The target is a Replication factor C C-terminal domain-containing protein: MQHDQFVTLVKSACEANTLPEALDILKNCEHEDVAEAAQSLTGQFKLAEIEGEQRIYHVSMQENDEGLEEEYVEWIMNVGDDVIKFVAWFFFDMFDMKQKDVYQAAGRTYQQPKRQ

The starting design is an 84-residue minibinder: QRRIELFKNPEIVNIFFQVSFKMIREINEDKEVFIERFKKLLERRGLPPLSEEDYEFLYEALLRFRDFIKYDEPKAYEYLLSRR

Predicted complex (target, then binder):
């Protein structure tokens, strides 16, 4: 993928107002590798508002000890007012890209958290 | 990009996060434990085994994911550790 195509894609995905919308942009883009990776996340990652915060969860259906299907939900991140954290995580995790480079492509400031 | 090819498969993504969340909650970064748990879940789902190179990439992904939650999302990290 050419750099200018990457920048355009990131900006488009970051204009989404919801996680499903951002995923739809990535799933429907013309870059096959990106679209297929985004499709693999469908149904597994959900945005929910909890305690006034927008949060992203991983959701899966697994059998419990009684042989019944049960929903397992794990909190991954807070998104705030836009989905840039999710988009940056997507390219970081699925494409081994630095989150700084994704934020820069979106025209956003990234400050690496302090490690203690 | 071997990591990209692996994560195109939704079953691999699902297993990766299932194993990763449990190991992070346990504060366990033992590579052989990760690989054995991953193999067990693959077998339970009737999926073919992965190569050793694939397991190495997945283990490095666990470490990167753990560091992301621990340092970038400390509230989520503490919540994960507090639930048993």
């Amino acid at each position: 993928m050419q750099h200018d195509q990457f920048v355009t894609l990131v900006k488009s995905a970051c204009e989404a107002n919801t996680l499903p919308e951002a995923l739809d942009i990535l799933k429907n883009c013309e870059h096959e590798d990106v679209a297929e990776a985004a499709q693999s996340l469908t149904g597994q990652f959900k945005l929910a508002e909890i305690e006034g915060e927008q949060r992203i969860y991983h959701v899966s259906m697994q059998e419990n000890d009684e042989g019944l299907e049960e929903e397992y939900v794990e909190w991954i991140m807070n998104v705030g007012d836009d989905v840039i954290k999710f988009v940056a995580w997507f390219f970081f995790d699925m494409f081994d890209m630095k989150q700084k480079d994704v934020y820069q492509a979106a025209g956003r400031t990234y400050q690496q958290p302090k490690r203690q | 990009q071997r990591r990209i090819e692996l994560f195109k498969n939704p079953e691999i993504v699902n297993i990766f996060f299932q194993v990763s969340f449990k190991m992070i909650r346990e504060i366990n970064e033992d590579k052989e434990v990760f690989i054995e748990r991953f193999k067990k879940l693959l077998e339970r789902r009737g999926l073919p085994p992965l190569s050793e190179e694939d397991y190495e990439f997945l283990y490095e992904a666990l470490l990167r994911f753990r560091d992301f939650i621990k340092y970038d999302e400390p509230k989520a990290y503490e919540y994960l550790l507090s639930r048993r």

The site spans target helices and strands. It offers nonpolar side chains such as Leu41, Phe45, Trp75, Ile76 and Trp89, along with acidic ones such as Asp33, Glu36, Glu74 and Asp93.

All structures and binding outcomes here are computed, not measured. Every mutation is in the binder, and each mutant is compared with the baseline, the best design so far.

## Mutant 1

Would Gln18 to His make a stronger or a weaker candidate for binding? Stronger, the prediction says.

Gln18, in the binder's second helix, lies against target Gln62 and hydrogen-bonds to it. Histidine still touches Gln62, reaches target Tyr72 and bonds to target Ser60 instead, while binder Asn14 gains contacts with target Gln44 and Ser60. A flat, polar ring may suit this partly aromatic patch. His18 joins the baseline.

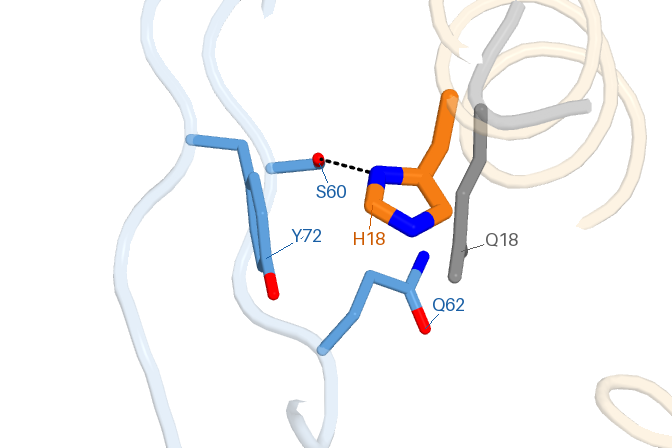
Gln18 to His, with the old side chain gray, the new one orange, and target Ser60, Gln62 and Tyr72 blue. Dashes in these pictures mark polar contacts in a single prediction; the text follows the consensus of the predictions, so the two can differ.

## Mutant 2

Should Phe21 to His with Ala76 to Tyr be avoided? Yes, predicted binding drops sharply.

Binder Phe21 rests on target His58, Glu74, Trp75 and Ile76, and binder Ala76 on Trp75. The mutant cannot be placed reliably. Histidine may be too polar or tyrosine too bulky, but their effects cannot be separated.

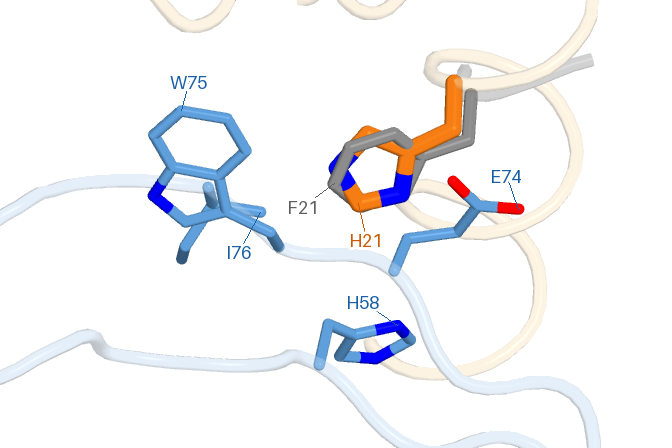
Phe21 to His beside target His58, Glu74, Trp75 and Ile76.

## Mutant 3

Does the binder bind better with Glu73 to Phe and Ala76 to Val? Yes, it is predicted to.

Glu73, in a binder loop, touches target Met77, bonds to the Asn78 backbone and forms a salt bridge with Lys85. Phenylalanine gives up the polar links and lies against target Met77, Asp81 and Lys85. Valine keeps alanine's contact with target Trp75 and adds Ile76. The added nonpolar surface plausibly outweighs the lost bonds, though neither mutation earns the credit alone. Both are carried forward.

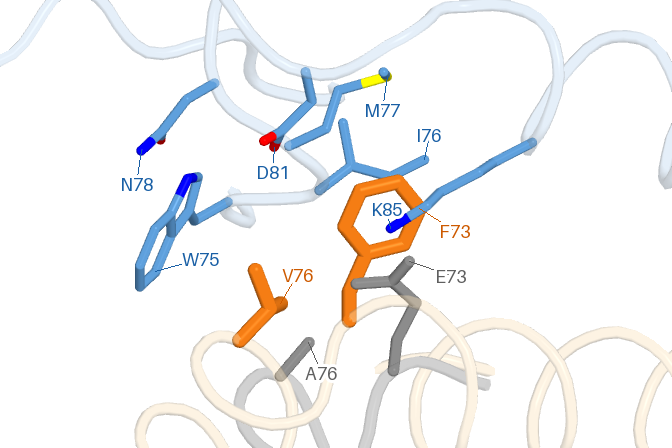
Glu73 to Phe and Ala76 to Val among target Trp75, Ile76, Met77, Asn78, Asp81 and Lys85.

## Mutant 4

With Leu80 to Asn, would the binder hold the target more firmly? No, less firmly, as modelled.

Leu80, in the binder's fifth helix, only grazes target Glu74, and asparagine grazes Glu74 and Trp75. Elsewhere, binder Phe65 loses contact with target Ile76, so the cost may be indirect.

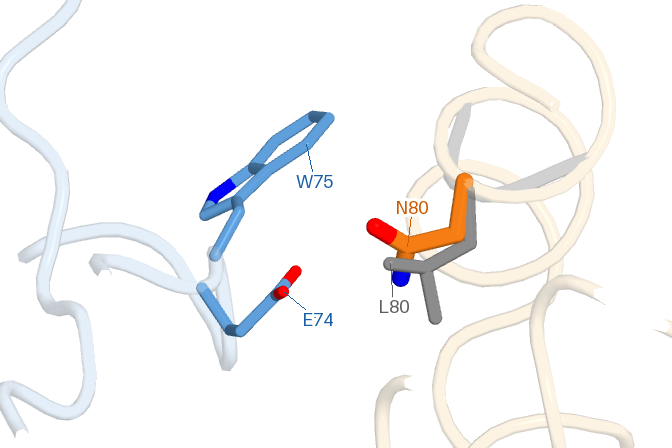
Leu80 to Asn near target Glu74 and Trp75.

## Mutant 5

Do Asn9 to Asp and Phe65 to Leu disrupt association with the target? Yes, severe disruption is predicted.

Binder position 9 just brushes target Ser40 either way. Phe65, in the binder's fourth helix, spans target Ile76 and Trp89, whereas leucine reaches only Trp89. Losing the ring is a plausible cause, although the added negative charge may contribute.

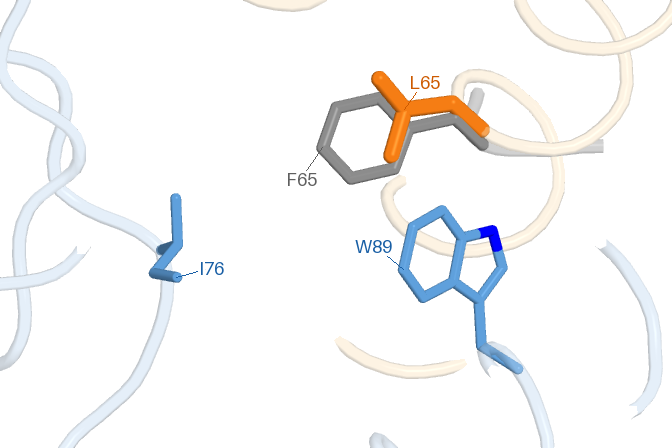
Phe65 to Leu beside target Ile76 and Trp89.

## Mutant 6

Would Val13 to Ser with Phe68 to Ile give a stronger or a weaker binder? A far weaker one is expected.

Binder Val13 touches target Leu41, and binder Phe68 nestles against target Lys85, Phe86 and Trp89. No dependable bound arrangement emerges. Both mutations remove nonpolar surface, and either could be responsible.

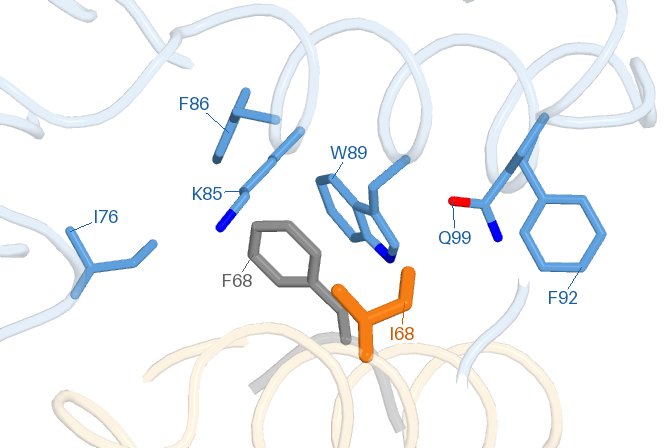
Phe68 to Ile, overlaid on the baseline pose, with target Ile76, Lys85, Phe86 and Trp89.

## Mutant 7

Should Phe68 to Val be avoided? Yes, computed binding falls steeply.

This mutation alone leaves the binder's placement uncertain. Valine is short and branched, and probably cannot fill the space that the ring occupies against target Lys85, Phe86 and Trp89.

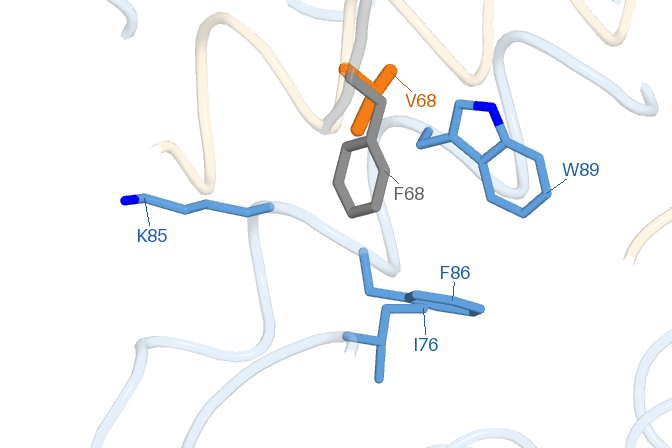
Phe68 to Val, overlaid on the baseline pose, with target Ile76, Lys85, Phe86 and Trp89.

## Mutant 8

Does the binder bind better with Phe17 to Glu? No, it is predicted to bind far worse.

Phe17, in the binder's second helix, sits among target Leu41, Phe45, His58 and Trp89. With glutamate, no convincing complex appears. This largely aromatic pocket probably favors a ring, and burying a charge is generally costly.

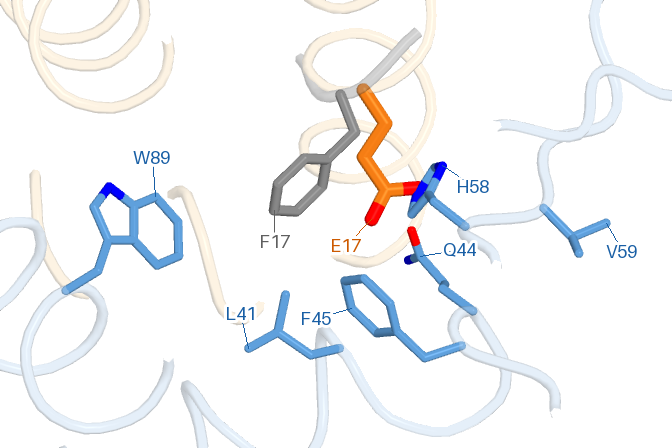
Phe17 to Glu, overlaid on the baseline pose, with target Leu41, Phe45, His58 and Trp89.

## Mutant 9

Given Arg3 to Lys and Ala61 to Val, would the binder hold on more firmly? No, its predicted hold is much looser.

Binder Arg3 touches target Met94 and grips Asp93 through a salt bridge and a bond to its backbone. Binder Ala61 skims the same aspartate. The mutant has no trustworthy placement. Lysine keeps the charge but may miss arginine's bonding geometry, or valine may crowd the spot.

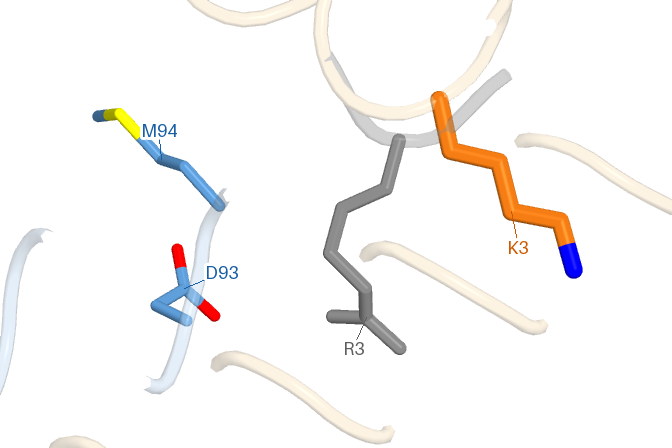
Arg3 to Lys, overlaid on the baseline pose, with target Asp93 and Met94.

## Mutant 10

Do Phe17 to Met and Ala61 to Ile disrupt association? Yes, modelled association suffers greatly.

The complex is too uncertain to show new contacts. Methionine is nonpolar but may not replace a ring among target Phe45, His58 and Trp89. Isoleucine also adds bulk beside target Asp93, so the cause remains open.

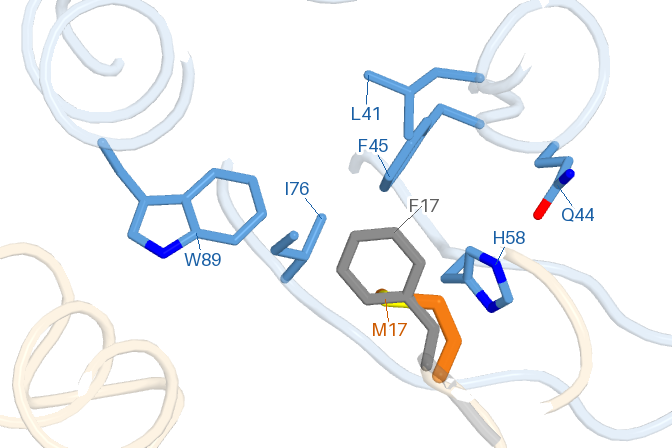
Phe17 to Met, overlaid on the baseline pose, with target Leu41, Phe45, His58 and Trp89.

## Mutant 11

Would His18 to Val with Phe65 to His be a stronger or a weaker candidate? Much weaker, by prediction.

In the baseline, binder His18 meets target Gln62 and Tyr72, and binder Phe65 meets target Ile76 and Trp89. The mutant finds no clear position on the target. Valine may fall short of the first patch, and histidine may cover the second, nonpolar one poorly.

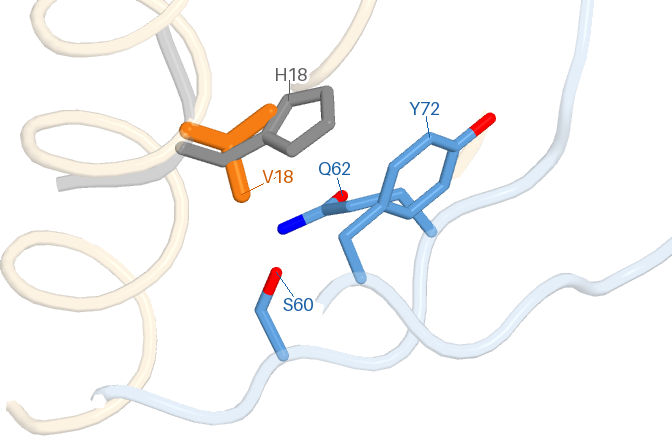
His18 to Val, overlaid on the baseline pose, with target Ser60, Gln62 and Tyr72.

## Mutant 12

Should Asn14 to His be avoided? Yes, predicted binding drops.

Asn14, in the binder's second helix, hydrogen-bonds to target Gln44, Gln62 and the Val59 backbone. Histidine still rests against target Gln44 and Ser60 but makes none of those bonds. The compact amide apparently aligns with these partners in a way the ring cannot.

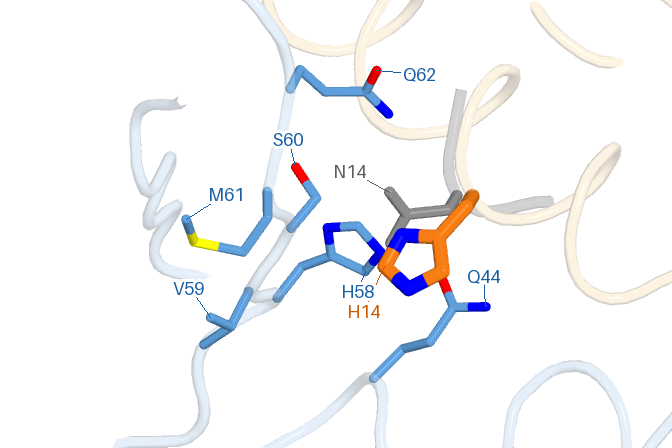
Asn14 to His among target Gln44, Val59, Ser60 and Gln62.

## Mutant 13

Is binding better with Arg44 to Tyr and Phe68 to Ala? No, it is computed to be far worse.

Binder Arg44 bonds to the backbone of target Glu63 and pairs with Asp65. Tyrosine removes that charge, while alanine removes the ring facing target Phe86 and Trp89. The mutant's contacts cannot be read reliably, but Phe68 to Val suggests that losing the ring could be enough.

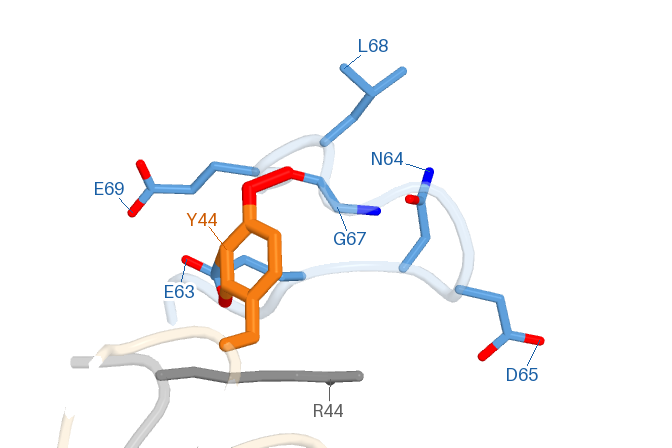
Arg44 to Tyr near target Glu63, Asn64 and Asp65.

## Mutant 14

Would Leu80 to Val give the binder a firmer hold? No, a less firm one is expected.

Both side chains make only glancing contact with target Glu74. Binder Arg44 gains a salt bridge to target Glu63, but binder Phe21 and Phe65 lose target His58 and Ile76, respectively. Asparagine here also costs the Phe65 contact, suggesting that leucine helps position other parts of the binder.

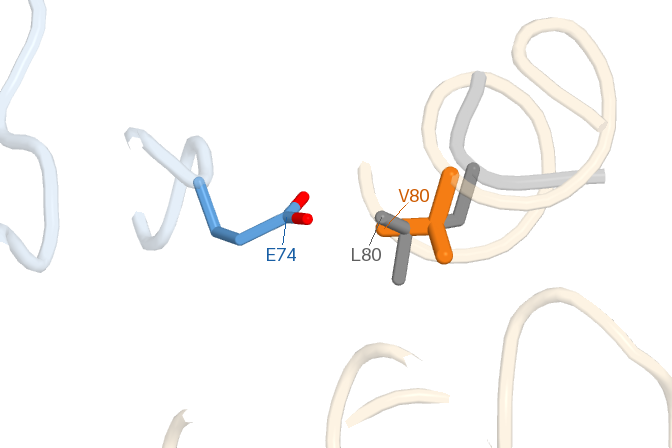
Leu80 to Val near target Glu74.

## Mutant 15

Do Lys8 to Tyr and Pro10 to Tyr disrupt association? Yes, and the predicted loss is large.

Binder Lys8 forms salt bridges with target Asp33 and Glu36. Binder Pro10 leans on target Ser40, its backbone bonding to Gln44. No credible docked arrangement results, perhaps because the charge pairing is gone or the large rings fit poorly.

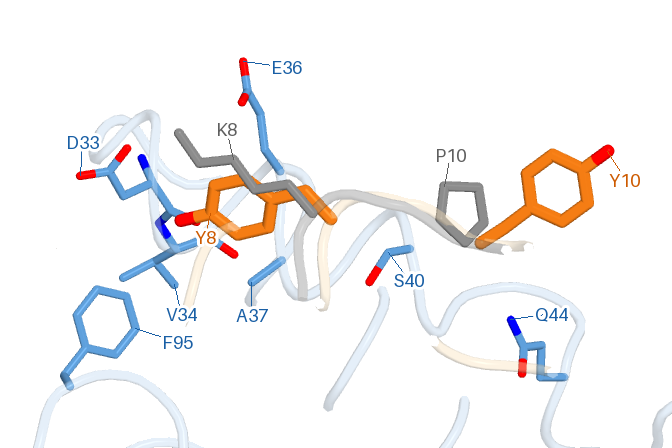
Lys8 to Tyr and Pro10 to Tyr, overlaid on the baseline pose, with target Asp33, Glu36, Ser40 and Gln44.

## Mutant 16

Would Asn14 to His with Lys75 to Arg be a stronger or a weaker candidate? Far weaker, as computed.

The complex is poorly defined. Alone, Asn14 to His loses bonds to target Gln44, Val59 and Gln62 at a smaller cost, so arginine seems to add harm in this pairing. Binder Lys75 hardly reaches target Trp75, and the contacts do not explain the extra loss.

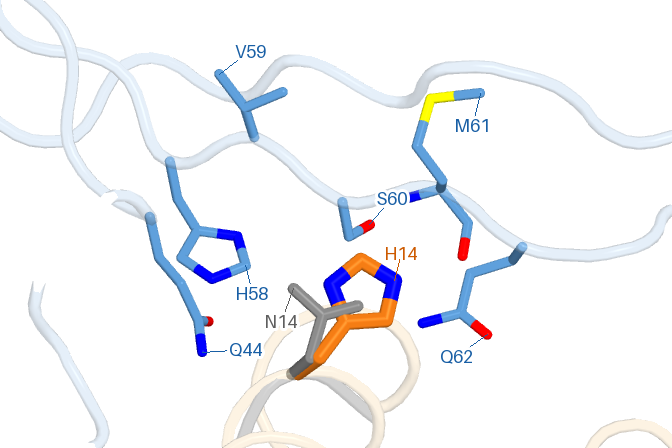
Asn14 to His, overlaid on the baseline pose, with target Gln44, Val59, Ser60 and Gln62.

## Mutant 17

Should Ile4 to Leu with Pro10 to Asn be avoided? Yes, modelled binding declines.

At binder position 4, leucine keeps target Asp33 and Phe95 but loses Met94. Asparagine trades proline's packing against target Ser40 for a bond to its backbone. Although binder Arg3 gains a salt bridge to target Asp96, the new polar links may not repay the lost fit.

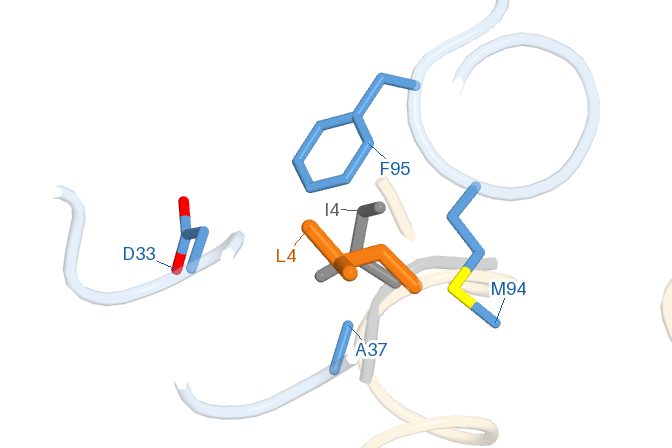
Ile4 to Leu among target Asp33, Ala37, Met94 and Phe95.

## Mutant 18

Does the binder bind better with Lys22 to Glu and Ala61 to Ser? Yes, better binding is predicted.

Binder position 22 has no lasting target contact either way. At 61, serine turns alanine's faint touch on target Asp93 into a hydrogen bond, and nearby binder Arg64 gains a salt bridge to that aspartate. A small hydroxyl plausibly suits this acidic spot, though binder Glu22 could help indirectly. Both mutations enter the baseline.

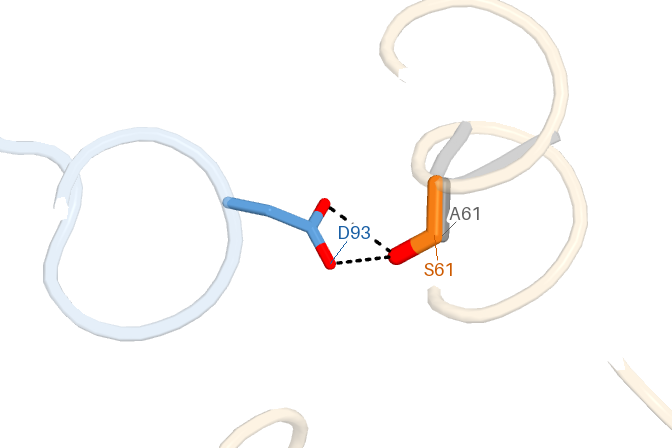
Ala61 to Ser beside target Asp93.

## Mutant 19

With Arg44 to Lys and Asp67 to Phe, would the binder hold on more firmly? No, less firmly, the prediction indicates.

Lysine preserves the bond to target Glu63's backbone and the salt bridge with Asp65, but no longer packs against the latter. Binder position 67 makes no consistent contact before or after. The cost could come from the lost packing or from a nonpolar ring without a target partner.

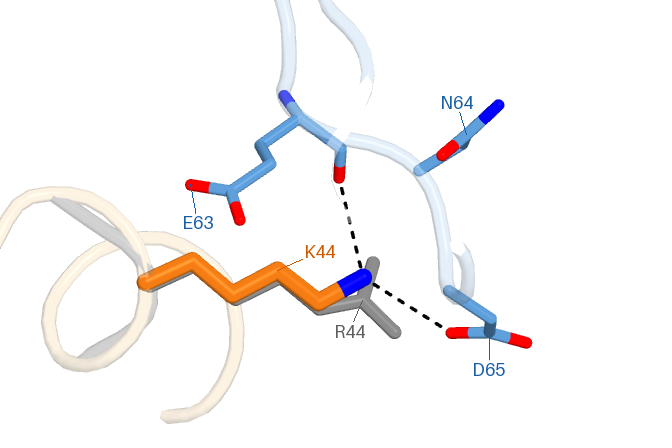
Arg44 to Lys near target Glu63, Asn64 and Asp65.

## The resulting design

The best design is mutant 18, predicted to bind far better than the start. It carries Gln18 to His, Lys22 to Glu, Ala61 to Ser, Glu73 to Phe and Ala76 to Val.

Its sequence is: QRRIELFKNPEIVNIFFHVSFEMIREINEDKEVFIERFKKLLERRGLPPLSEEDYEFLYESLLRFRDFIKYDFPKVYEYLLSRR

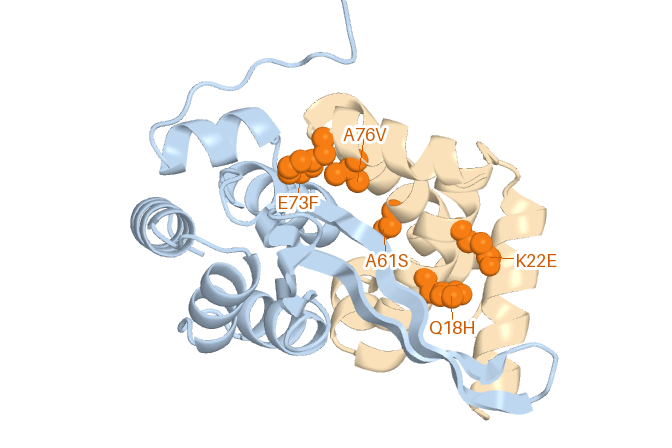
The whole final complex, with the target pale blue, the binder pale orange and side chains that differ from the start as orange spheres.

## What this target wants

The predictions favor an aromatic core, with binder Phe17, Phe65 and Phe68 around target Trp89 and binder Phe21 on the neighboring strands. Single mutations support Phe17 and Phe68 most directly. Binder Phe73 and Val76, favored as a pair, extend this nonpolar face over target Trp75, Ile76 and Met77.

Around the core, they favor closely fitted polar groups: binder Asn14 and His18 near target Ser60 and Gln62, and a small hydrogen-bonding residue such as binder Ser61 at target Asp93. Positive charges at binder Arg3, Lys8, Arg44 and Arg64 meet the target's acidic patches, though none is tested alone.

They disfavor shrinking the core rings or making them polar, putting histidine at binder position 14, and replacing binder Leu80 despite its slight contact. Paired mutations also suggest caution with branched side chains at binder position 61, lysine in place of Arg3 or Arg44, and changes to Ile4, Lys8 or Pro10.